Researcher: The target is guanylate kinase from Bacteroides thetaiotaomicron, and the binder is a nanobody, numbered sequentially along its chain.

Target sequence: MSTFSVFNFQFSIKQMTGKLIIFSAPSGSGKSTIINYLLTQNLNLAFSISATSRPPRGTEKHGVEYFFLTPEEFRCRIENNEFLEYEEVYKDRYYGTLKEQVEKQLEKGQNVVFDLDVVGGCNIKKYYGERALSIFVQPPSIEELRCRLTGRGTDEPEVIECRIAKAEYEMTFAPQFDRVIVNDDLEAAKAETLEVIKEFLNKE

Starting nanobody: QLQLVESGGGLVQAGGSMRLSCAASRNDRIIRTGWHRQAPGKQRELVAKILAGKPDYADSVKGRFTISRDNTKNTVYLQMNSLKVEDTAVYYCAAVIYSDDRLYWGQGTQVTVSS

The two are predicted to dock like this:
Amino acid sequence: MSTFSVFNFQFSIKQMTGKLIIFSAPSGSGKSTIINYLLTQNLNLAFSISATSRPPRGTEKHGVEYFFLTPEEFRCRIENNEFLEYEEVYKDRYYGTLKEQVEKQLEKGQNVVFDLDVVGGCNIKKYYGERALSIFVQPPSIEELRCRLTGRGTDEPEVIECRIAKAEYEMTFAPQFDRVIVNDDLEAAKAETLEVIKEFLNKE
Amino acid sequence: QLQLVESGGGLVQAGGSMRLSCAASRNDRIIRTGWHRQAPGKQRELVAKILAGKPDYADSVKGRFTISRDNTKNTVYLQMNSLKVEDTAVYYCAAVIYSDDRLYWGQGTQVTVSS
Repeated sequence: MSTFSVFNFQFSIKQMTGKLIIFSAPSGSGKSTIINYLLTQNLNLAFSISATSRPPRGTEKHGVEYFFLTPEEFRCRIENNEFLEYEEVYKDRYYGTLKEQVEKQLEKGQNVVFDLDVVGGCNIKKYYGERALSIFVQPPSIEELRCRLTGRGTDEPEVIECRIAKAEYEMTFAPQFDRVIVNDDLEAAKAETLEVIKEFLNKE
Repeated sequence: QLQLVESGGGLVQAGGSMRLSCAASRNDRIIRTGWHRQAPGKQRELVAKILAGKPDYADSVKGRFTISRDNTKNTVYLQMNSLKVEDTAVYYCAAVIYSDDRLYWGQGTQVTVSS
């Protein structure tokens, strides 16, 4: 009985591909801290590696920090529908996510983490469907976010108002996400997010 | 760069009406627009803002002013009714775009309400 169970379990694991976890959050909601915590939890998580048309900086290497493409190559791949998403932030300066790169990471059994704005997050969830879990991390309220941003003391009042407006806008997307994590207590938010992700990664 | 151009200001009798317009120079992802005003010797104050179709007004103008936005023309309007002498100020259009951490301002338009 025990040898039969062990054999079937090992055979099953060998055939599993990874899944996708999508995060979006207003600035100041604690998303980065939660993601960094999750990366230490032995979940085989890996960030997607983006493509860019900017040149490497310093010690950056192709396939590590980014896939470095020329603007011409980037446009060619856009025309060939090779990107999950892309943006030209100014002339000849592109950023995007290659479909093939994500599939290679999934085939290796990596669980791929996306840190995207709300529109990008909703689009990637729509593309991957049940293979992805989308998580929106938010403060308890706009007033609490304002307090957090003001308390940091690093931003001018007008910058804070812009970030509040962005957060208000982004929170209108929360119902489109699979799960909403309200970060009132950071340790509780970490634990809740970990539990949600474990449930998702364990389902067939 | 995004530029905002106000129009429609001028002189009006108390109790009258006036409509301000603010045209944006580019089709950016503008997520919030609004109107502020600055009376002589006072700080600039919010009058009205609109985000995701939801307007919000200062208490002093509720029921008298209406903000609206025409996305096809990249233009925001402020309809001001039942004007009071206290409404005399320079009115500034303001906008937030999604990709920036700065508030964009117009040059302002003078509204003068005479008794």

Where is the site?

Modeller: It centres on a helical stretch of the target from E158 to T172, with D117 and V119 nearby. Whether a change helps or hurts binding is a computed prediction, as is every structure here, with no measurement to confirm it.

Researcher: The starting nanobody is the current lead, and all changes are to the binder. What does D101V do?

Modeller: D101, in CDR3, rests against target V159 and forms salt bridges with R163 and K166. Predicted affinity probably falls, so the change is dropped. Valine only grazes target C162 and cannot pair with those positive charges, which may explain the cost.

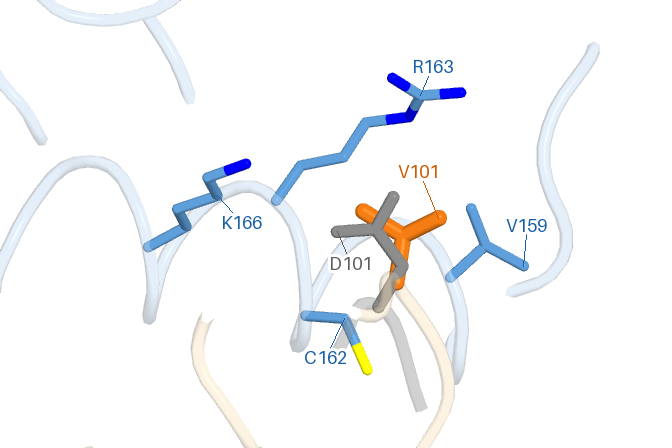
D101V near target V159, C162, R163 and K166, with the old side chain gray, the new one orange and target residues blue. Here and below, any dashes link polar atoms that lie close in one sampled model; the description keeps to bonds found in a majority of the models.

Researcher: And R32I/K49Y?

Modeller: R32, in CDR1, touches target A165, while K49, in CDR2, has no consistent partner. Predicted affinity falls sharply. The mutant has no reliable placement on the target, so contacts cannot show which change is responsible.

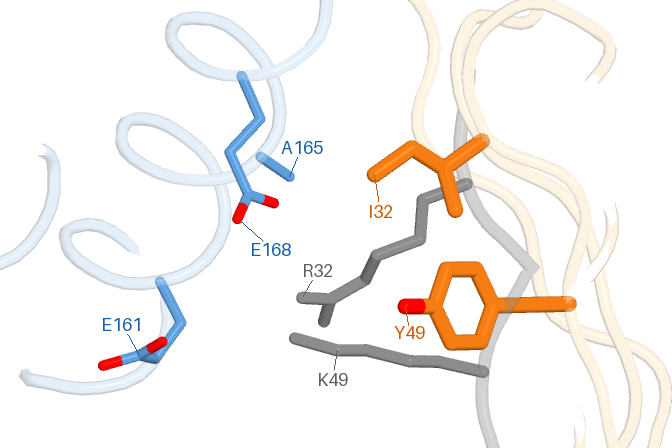
R32I/K49Y beside target E161, A165 and E168.

Researcher: What about I31Y/L51V?

Modeller: I31, in CDR1, lies against target A165, K166 and Y169, and L51, in CDR2, against A165 and E168. There is a large fall in predicted affinity, with no dependable binding mode. Tyrosine may crowd the helix or valine leave a gap, but the effects cannot be separated.

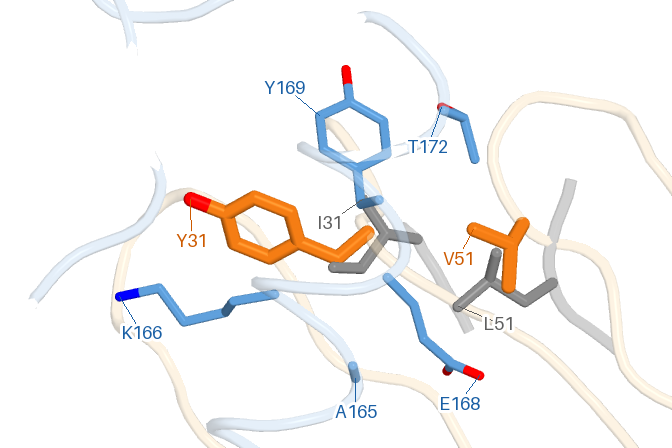
I31Y/L51V with target A165, K166, E168, Y169 and T172.

Researcher: How does R32Q/D101P fare?

Modeller: R32 touches target A165, and D101 pairs with target R163 and K166. Predicted affinity holds about level, and such ties leave the current lead in place. Glutamine still reaches A165 and proline leans on K166, suggesting that the D101 salt bridges are replaceable.

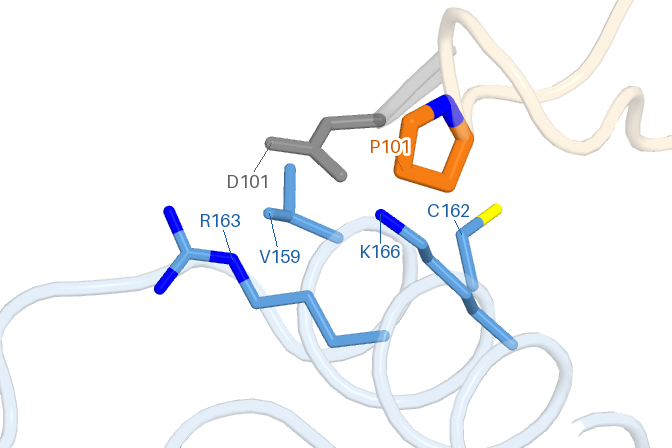
D101P among target V159, C162, R163 and K166.

Researcher: And V96W/S99Q, both in CDR3?

Modeller: V96 sits against target C162 and A165, while S99 brushes K166. Predicted affinity falls steeply, and no trustworthy complex emerges. Tryptophan may be too bulky so close to the helix, though glutamine could contribute.

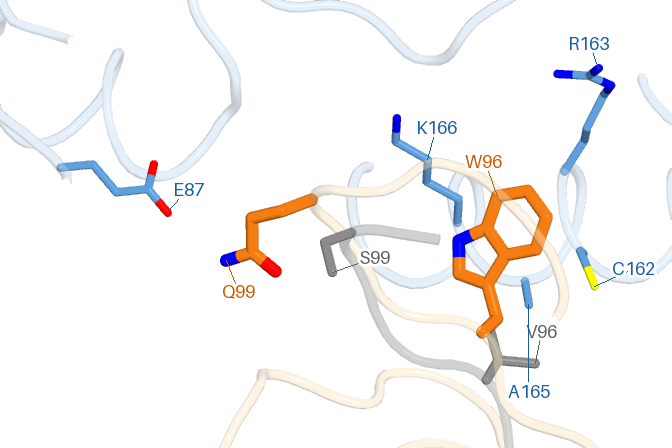
V96W/S99Q with target E87, C162, R163, A165 and K166.

Researcher: What does R32E do?

Modeller: It replaces the arginine resting on target A165, and predicted affinity falls. Glutamate keeps that contact but brings a negative charge close to target E168, so repulsion is a likely cause. Binder I31 and V96 also lose their contact with A165.

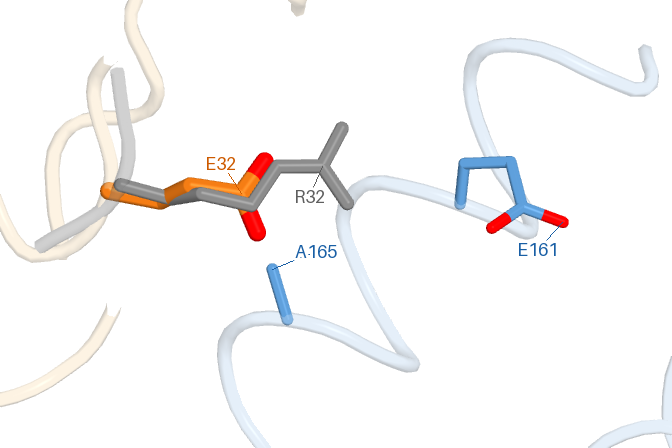
R32E beside target E161 and A165.

Researcher: And R32S?

Modeller: Starting from the same contact with target A165, predicted affinity falls here too. Serine has no stable partner, and binder I31 and L51 lose A165 as well. Since glutamine is tolerated in a paired change, the position seems to suit a long, non-acidic side chain.

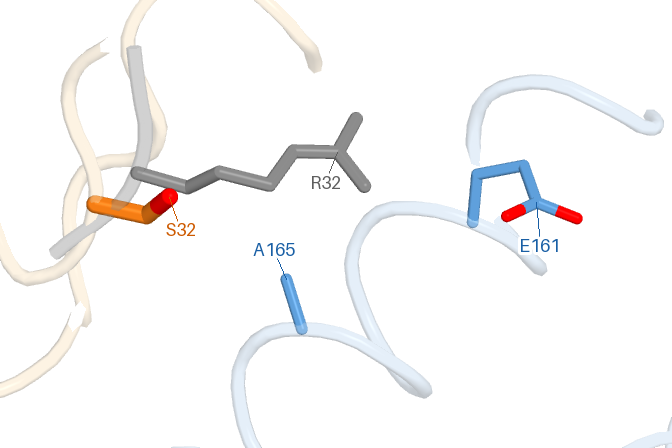
R32S beside target E161 and A165.

Researcher: What happens with V96I/D101Q?

Modeller: V96 touches target C162 and A165, and D101 meets V159, R163 and K166. Predicted affinity is essentially unchanged. Isoleucine keeps both contacts, while glutamine retains V159 and hydrogen-bonds to R163, perhaps partly replacing the lost salt bridges.

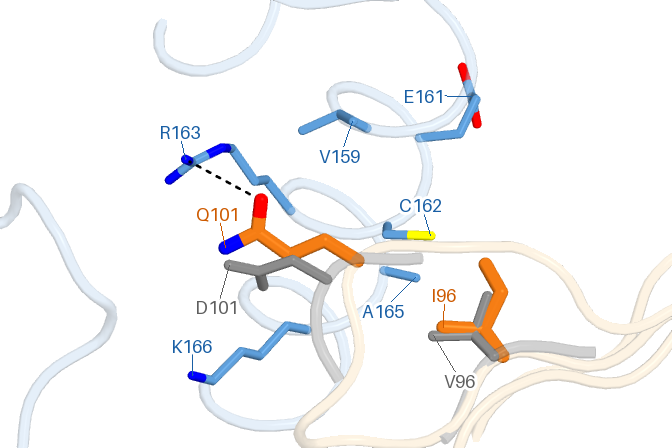
V96I/D101Q with target V159, C162, R163, A165 and K166.

Researcher: How about R102M?

Modeller: R102, in CDR3, only skims target C162. Predicted affinity stays about the same. Methionine makes equally little contact, as might be expected at the edge of an interface.

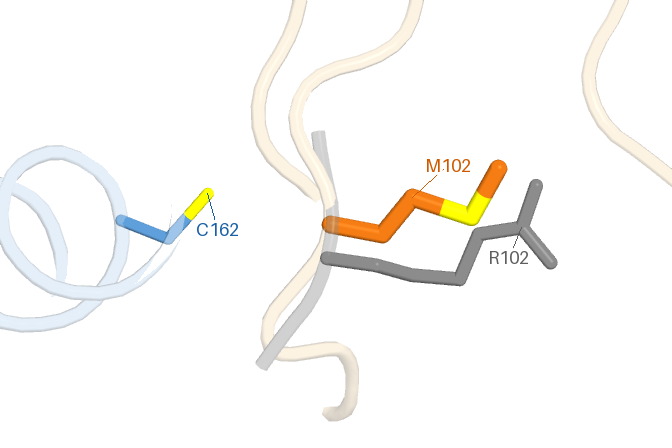
R102M near target C162.

Researcher: And R29W?

Modeller: R29, in CDR1, forms a salt bridge with target D117. The swap leaves predicted affinity roughly level. Tryptophan lies against target V119 and Y169 and hydrogen-bonds to Y169, so new packing plausibly offsets the lost charge pair.

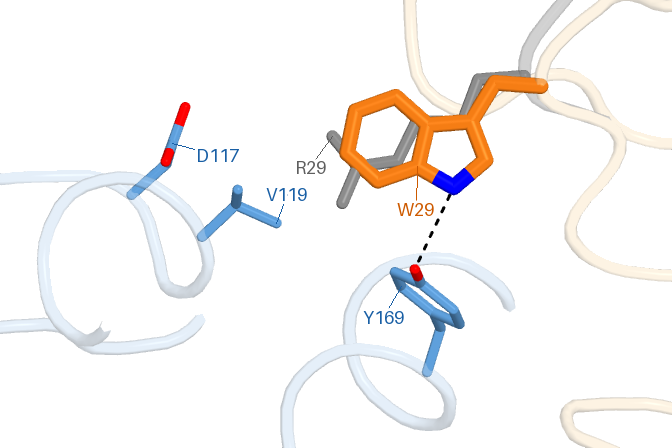
R29W with target D117, V119 and Y169.

Researcher: What does R102E do?

Modeller: The arginine has just its glancing contact with target C162, and predicted affinity hardly moves. Glutamate also grazes C162, suggesting that charge matters little here.

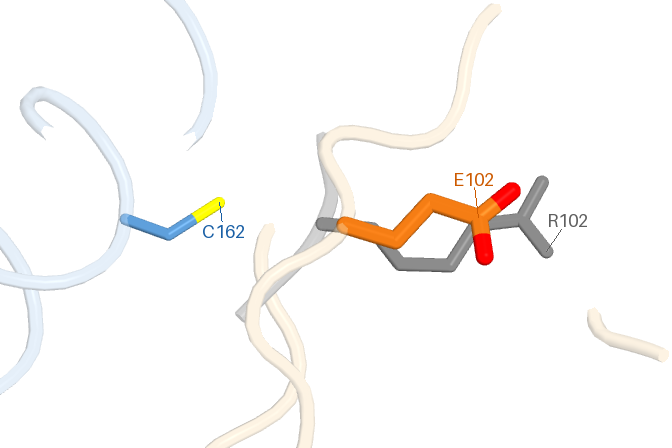
R102E near target C162.

Researcher: And L103F?

Modeller: L103, in CDR3, rests on target E158 and C162. There is no clear shift in predicted affinity. Phenylalanine keeps both, adds target E161 and makes a backbone hydrogen bond to E158. Binder V96 loses target A165, which may cancel the gain.

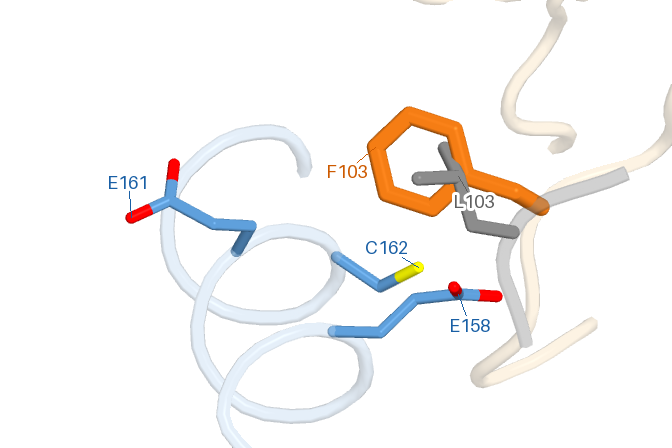
L103F against target E158, E161 and C162.

Researcher: How about S99W?

Modeller: S99 scarcely reaches target K166. Predicted affinity rises slightly, and this mutant becomes the current lead. Tryptophan settles against V89 on a target strand, and binder R29 gains a salt bridge with target E87. The large ring probably helps by covering nonpolar surface beyond the helix.

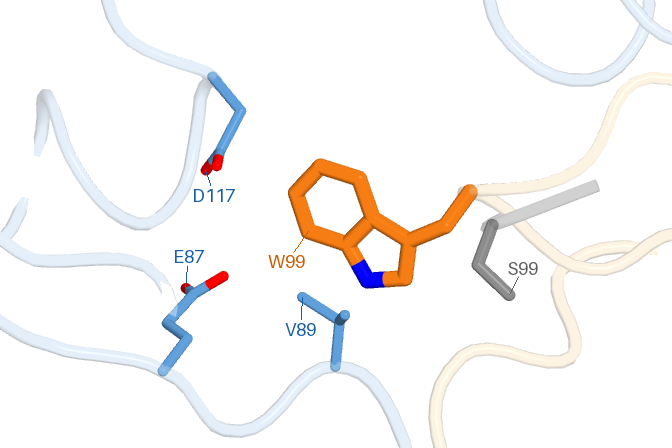
S99W with target E87, V89 and D117.

Researcher: What does L51I/A52S do on that background?

Modeller: In the current lead, L51 touches target A165, E168 and Y169, and A52 brushes T172. Predicted affinity is about the same, so neither change is kept. Isoleucine preserves all three contacts and serine hydrogen-bonds to T172, a bond that may merely replace one to water.

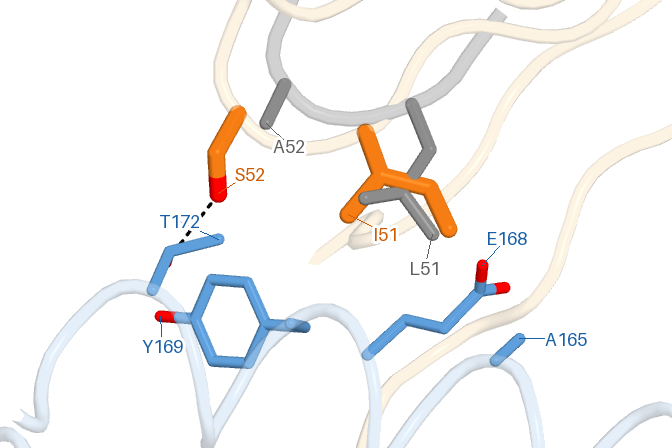
L51I/A52S with target A165, E168, Y169 and T172.

Researcher: And D28F/D100E?

Modeller: D28, in CDR1, has no regular target partner, and D100, in CDR3, makes a backbone hydrogen bond to target K166. Predicted affinity rises, and both changes join S99W in the current lead. Phenylalanine finds no lasting contact, and glutamate keeps the backbone bond. Elsewhere, binder W99 gains a hydrogen bond to target E87, and binder D101 presses against target R163. The benefit may be indirect, and neither change can be credited alone.

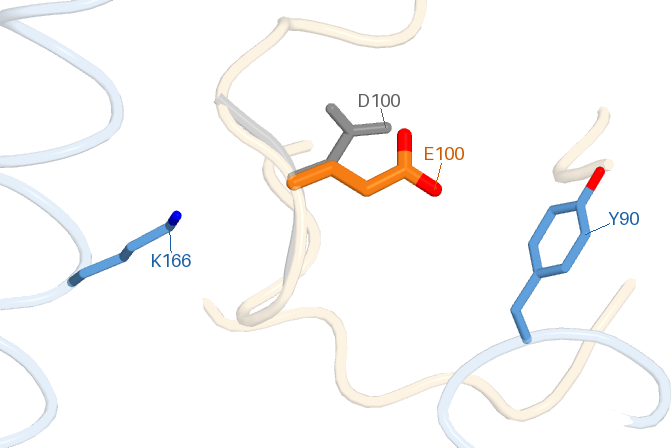
D100E near target Y90 and K166.

Researcher: What about A52V?

Modeller: A52 lightly touches target T172. Predicted affinity remains level, so alanine stays. Valine reaches target Y169, but binder Y98 loses its backbone hydrogen bond to target K166, possibly an even trade.

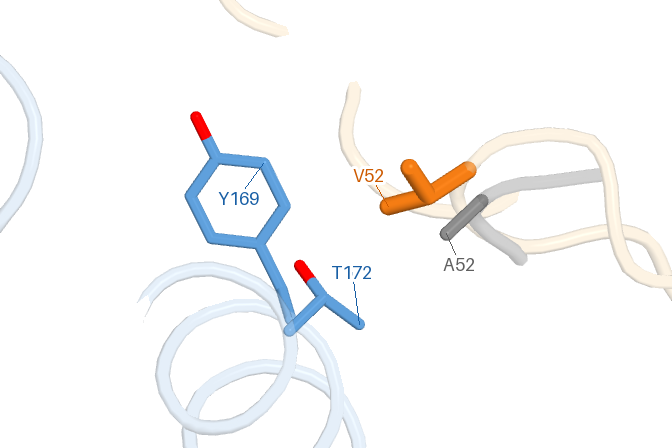
A52V beside target Y169 and T172.

Researcher: How does R29L/I31E fare?

Modeller: R29 now pairs with target E87 and D117, touches V119 and Y169, and hydrogen-bonds to Y169. I31 lies on target A165, K166 and Y169. Predicted affinity falls far below that of the current lead, and the mutant's placement is uncertain. Removing the salt bridges or putting a charge into a packed spot could each be responsible.

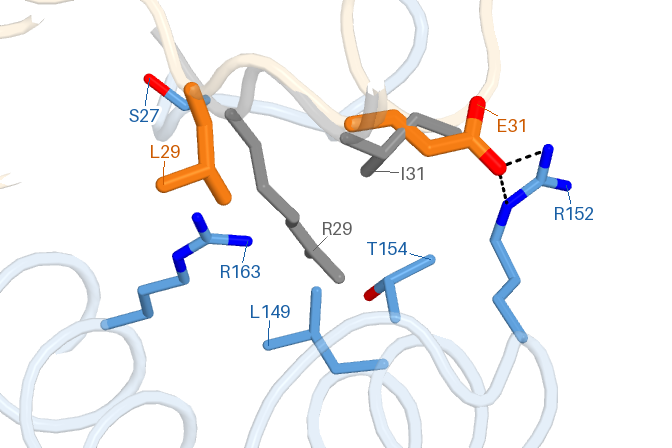
R29L/I31E, with the previous binder overlaid on the mutant's pose, near target S27, L149, R152, T154 and R163.

Researcher: And V96I by itself?

Modeller: V96 now rests on target C162 alone. A slight rise in predicted affinity makes this the current lead. Isoleucine keeps C162, binder E100 gains contact with target Y90, and binder Y98 loses its backbone bond to target K166. The extra carbon may fill space better, though the contacts do not settle it. The earlier tie for V96I/D101Q suggests that this small benefit depends on the surrounding residues.

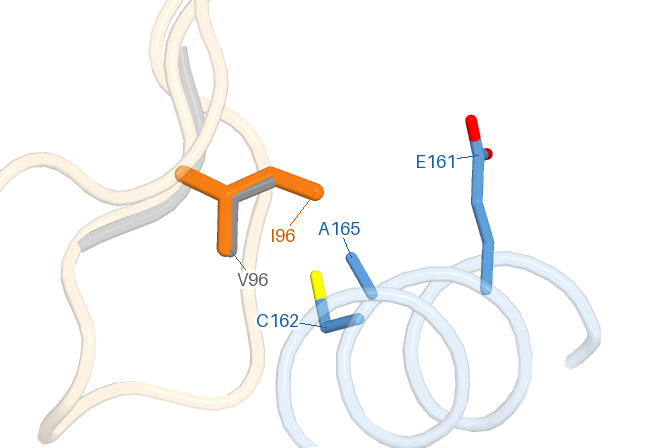
V96I with target E161, C162 and A165.

Researcher: Which design is best overall?

Modeller: The one carrying D28F/V96I/S99W/D100E, whose predicted affinity is far above that of the start.

Final nanobody: QLQLVESGGGLVQAGGSMRLSCAASRNFRIIRTGWHRQAPGKQRELVAKILAGKPDYADSVKGRFTISRDNTKNTVYLQMNSLKVEDTAVYYCAAIIYWEDRLYWGQGTQVTVSS

Its interface is modelled with confidence. In this complex, binder F28 and E100 both touch target Y90, and binder R32 forms a salt bridge with target E161.

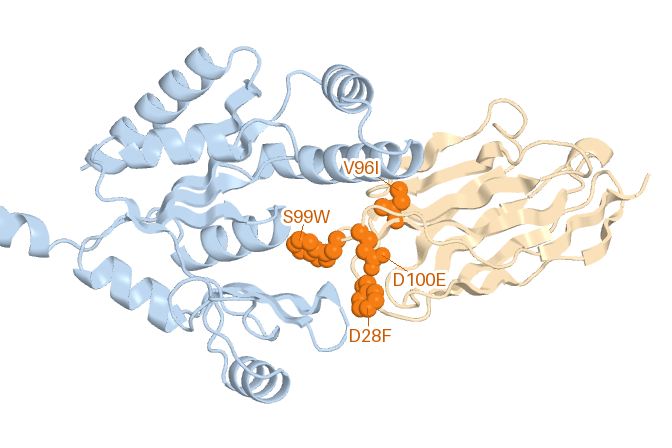
The whole final complex, with the target pale blue, the binder pale orange and side chains that differ from the start as orange spheres.

Researcher: So what does this target want from a binder?

Modeller: The predictions favor medium-sized nonpolar side chains along the target helix: binder I31 and L51 around target A165 and Y169, I96 on target C162, and L103 on target E158. Binder Y98, never varied, lies among target D117, K166, Y169 and E170, hydrogen-bonding to the last.

Around that core, they favor complementary charges, with binder R29 facing target E87 and D117, R32 facing target E161, and D101 facing target R163. Some neutral replacements that keep contact are tolerated. Tryptophan at binder position 99 extends the interface to target E87 and V89, and F28 with E100 is favored as a pair. Binder positions 52 and 102 seem to matter little.

They argue against an acidic or very short side chain at binder position 32, and probably against valine at 101. Tyrosine or glutamate at 31, tryptophan at 96, and R32I/K49Y also look best avoided, though each of those large predicted losses comes from two changes made together.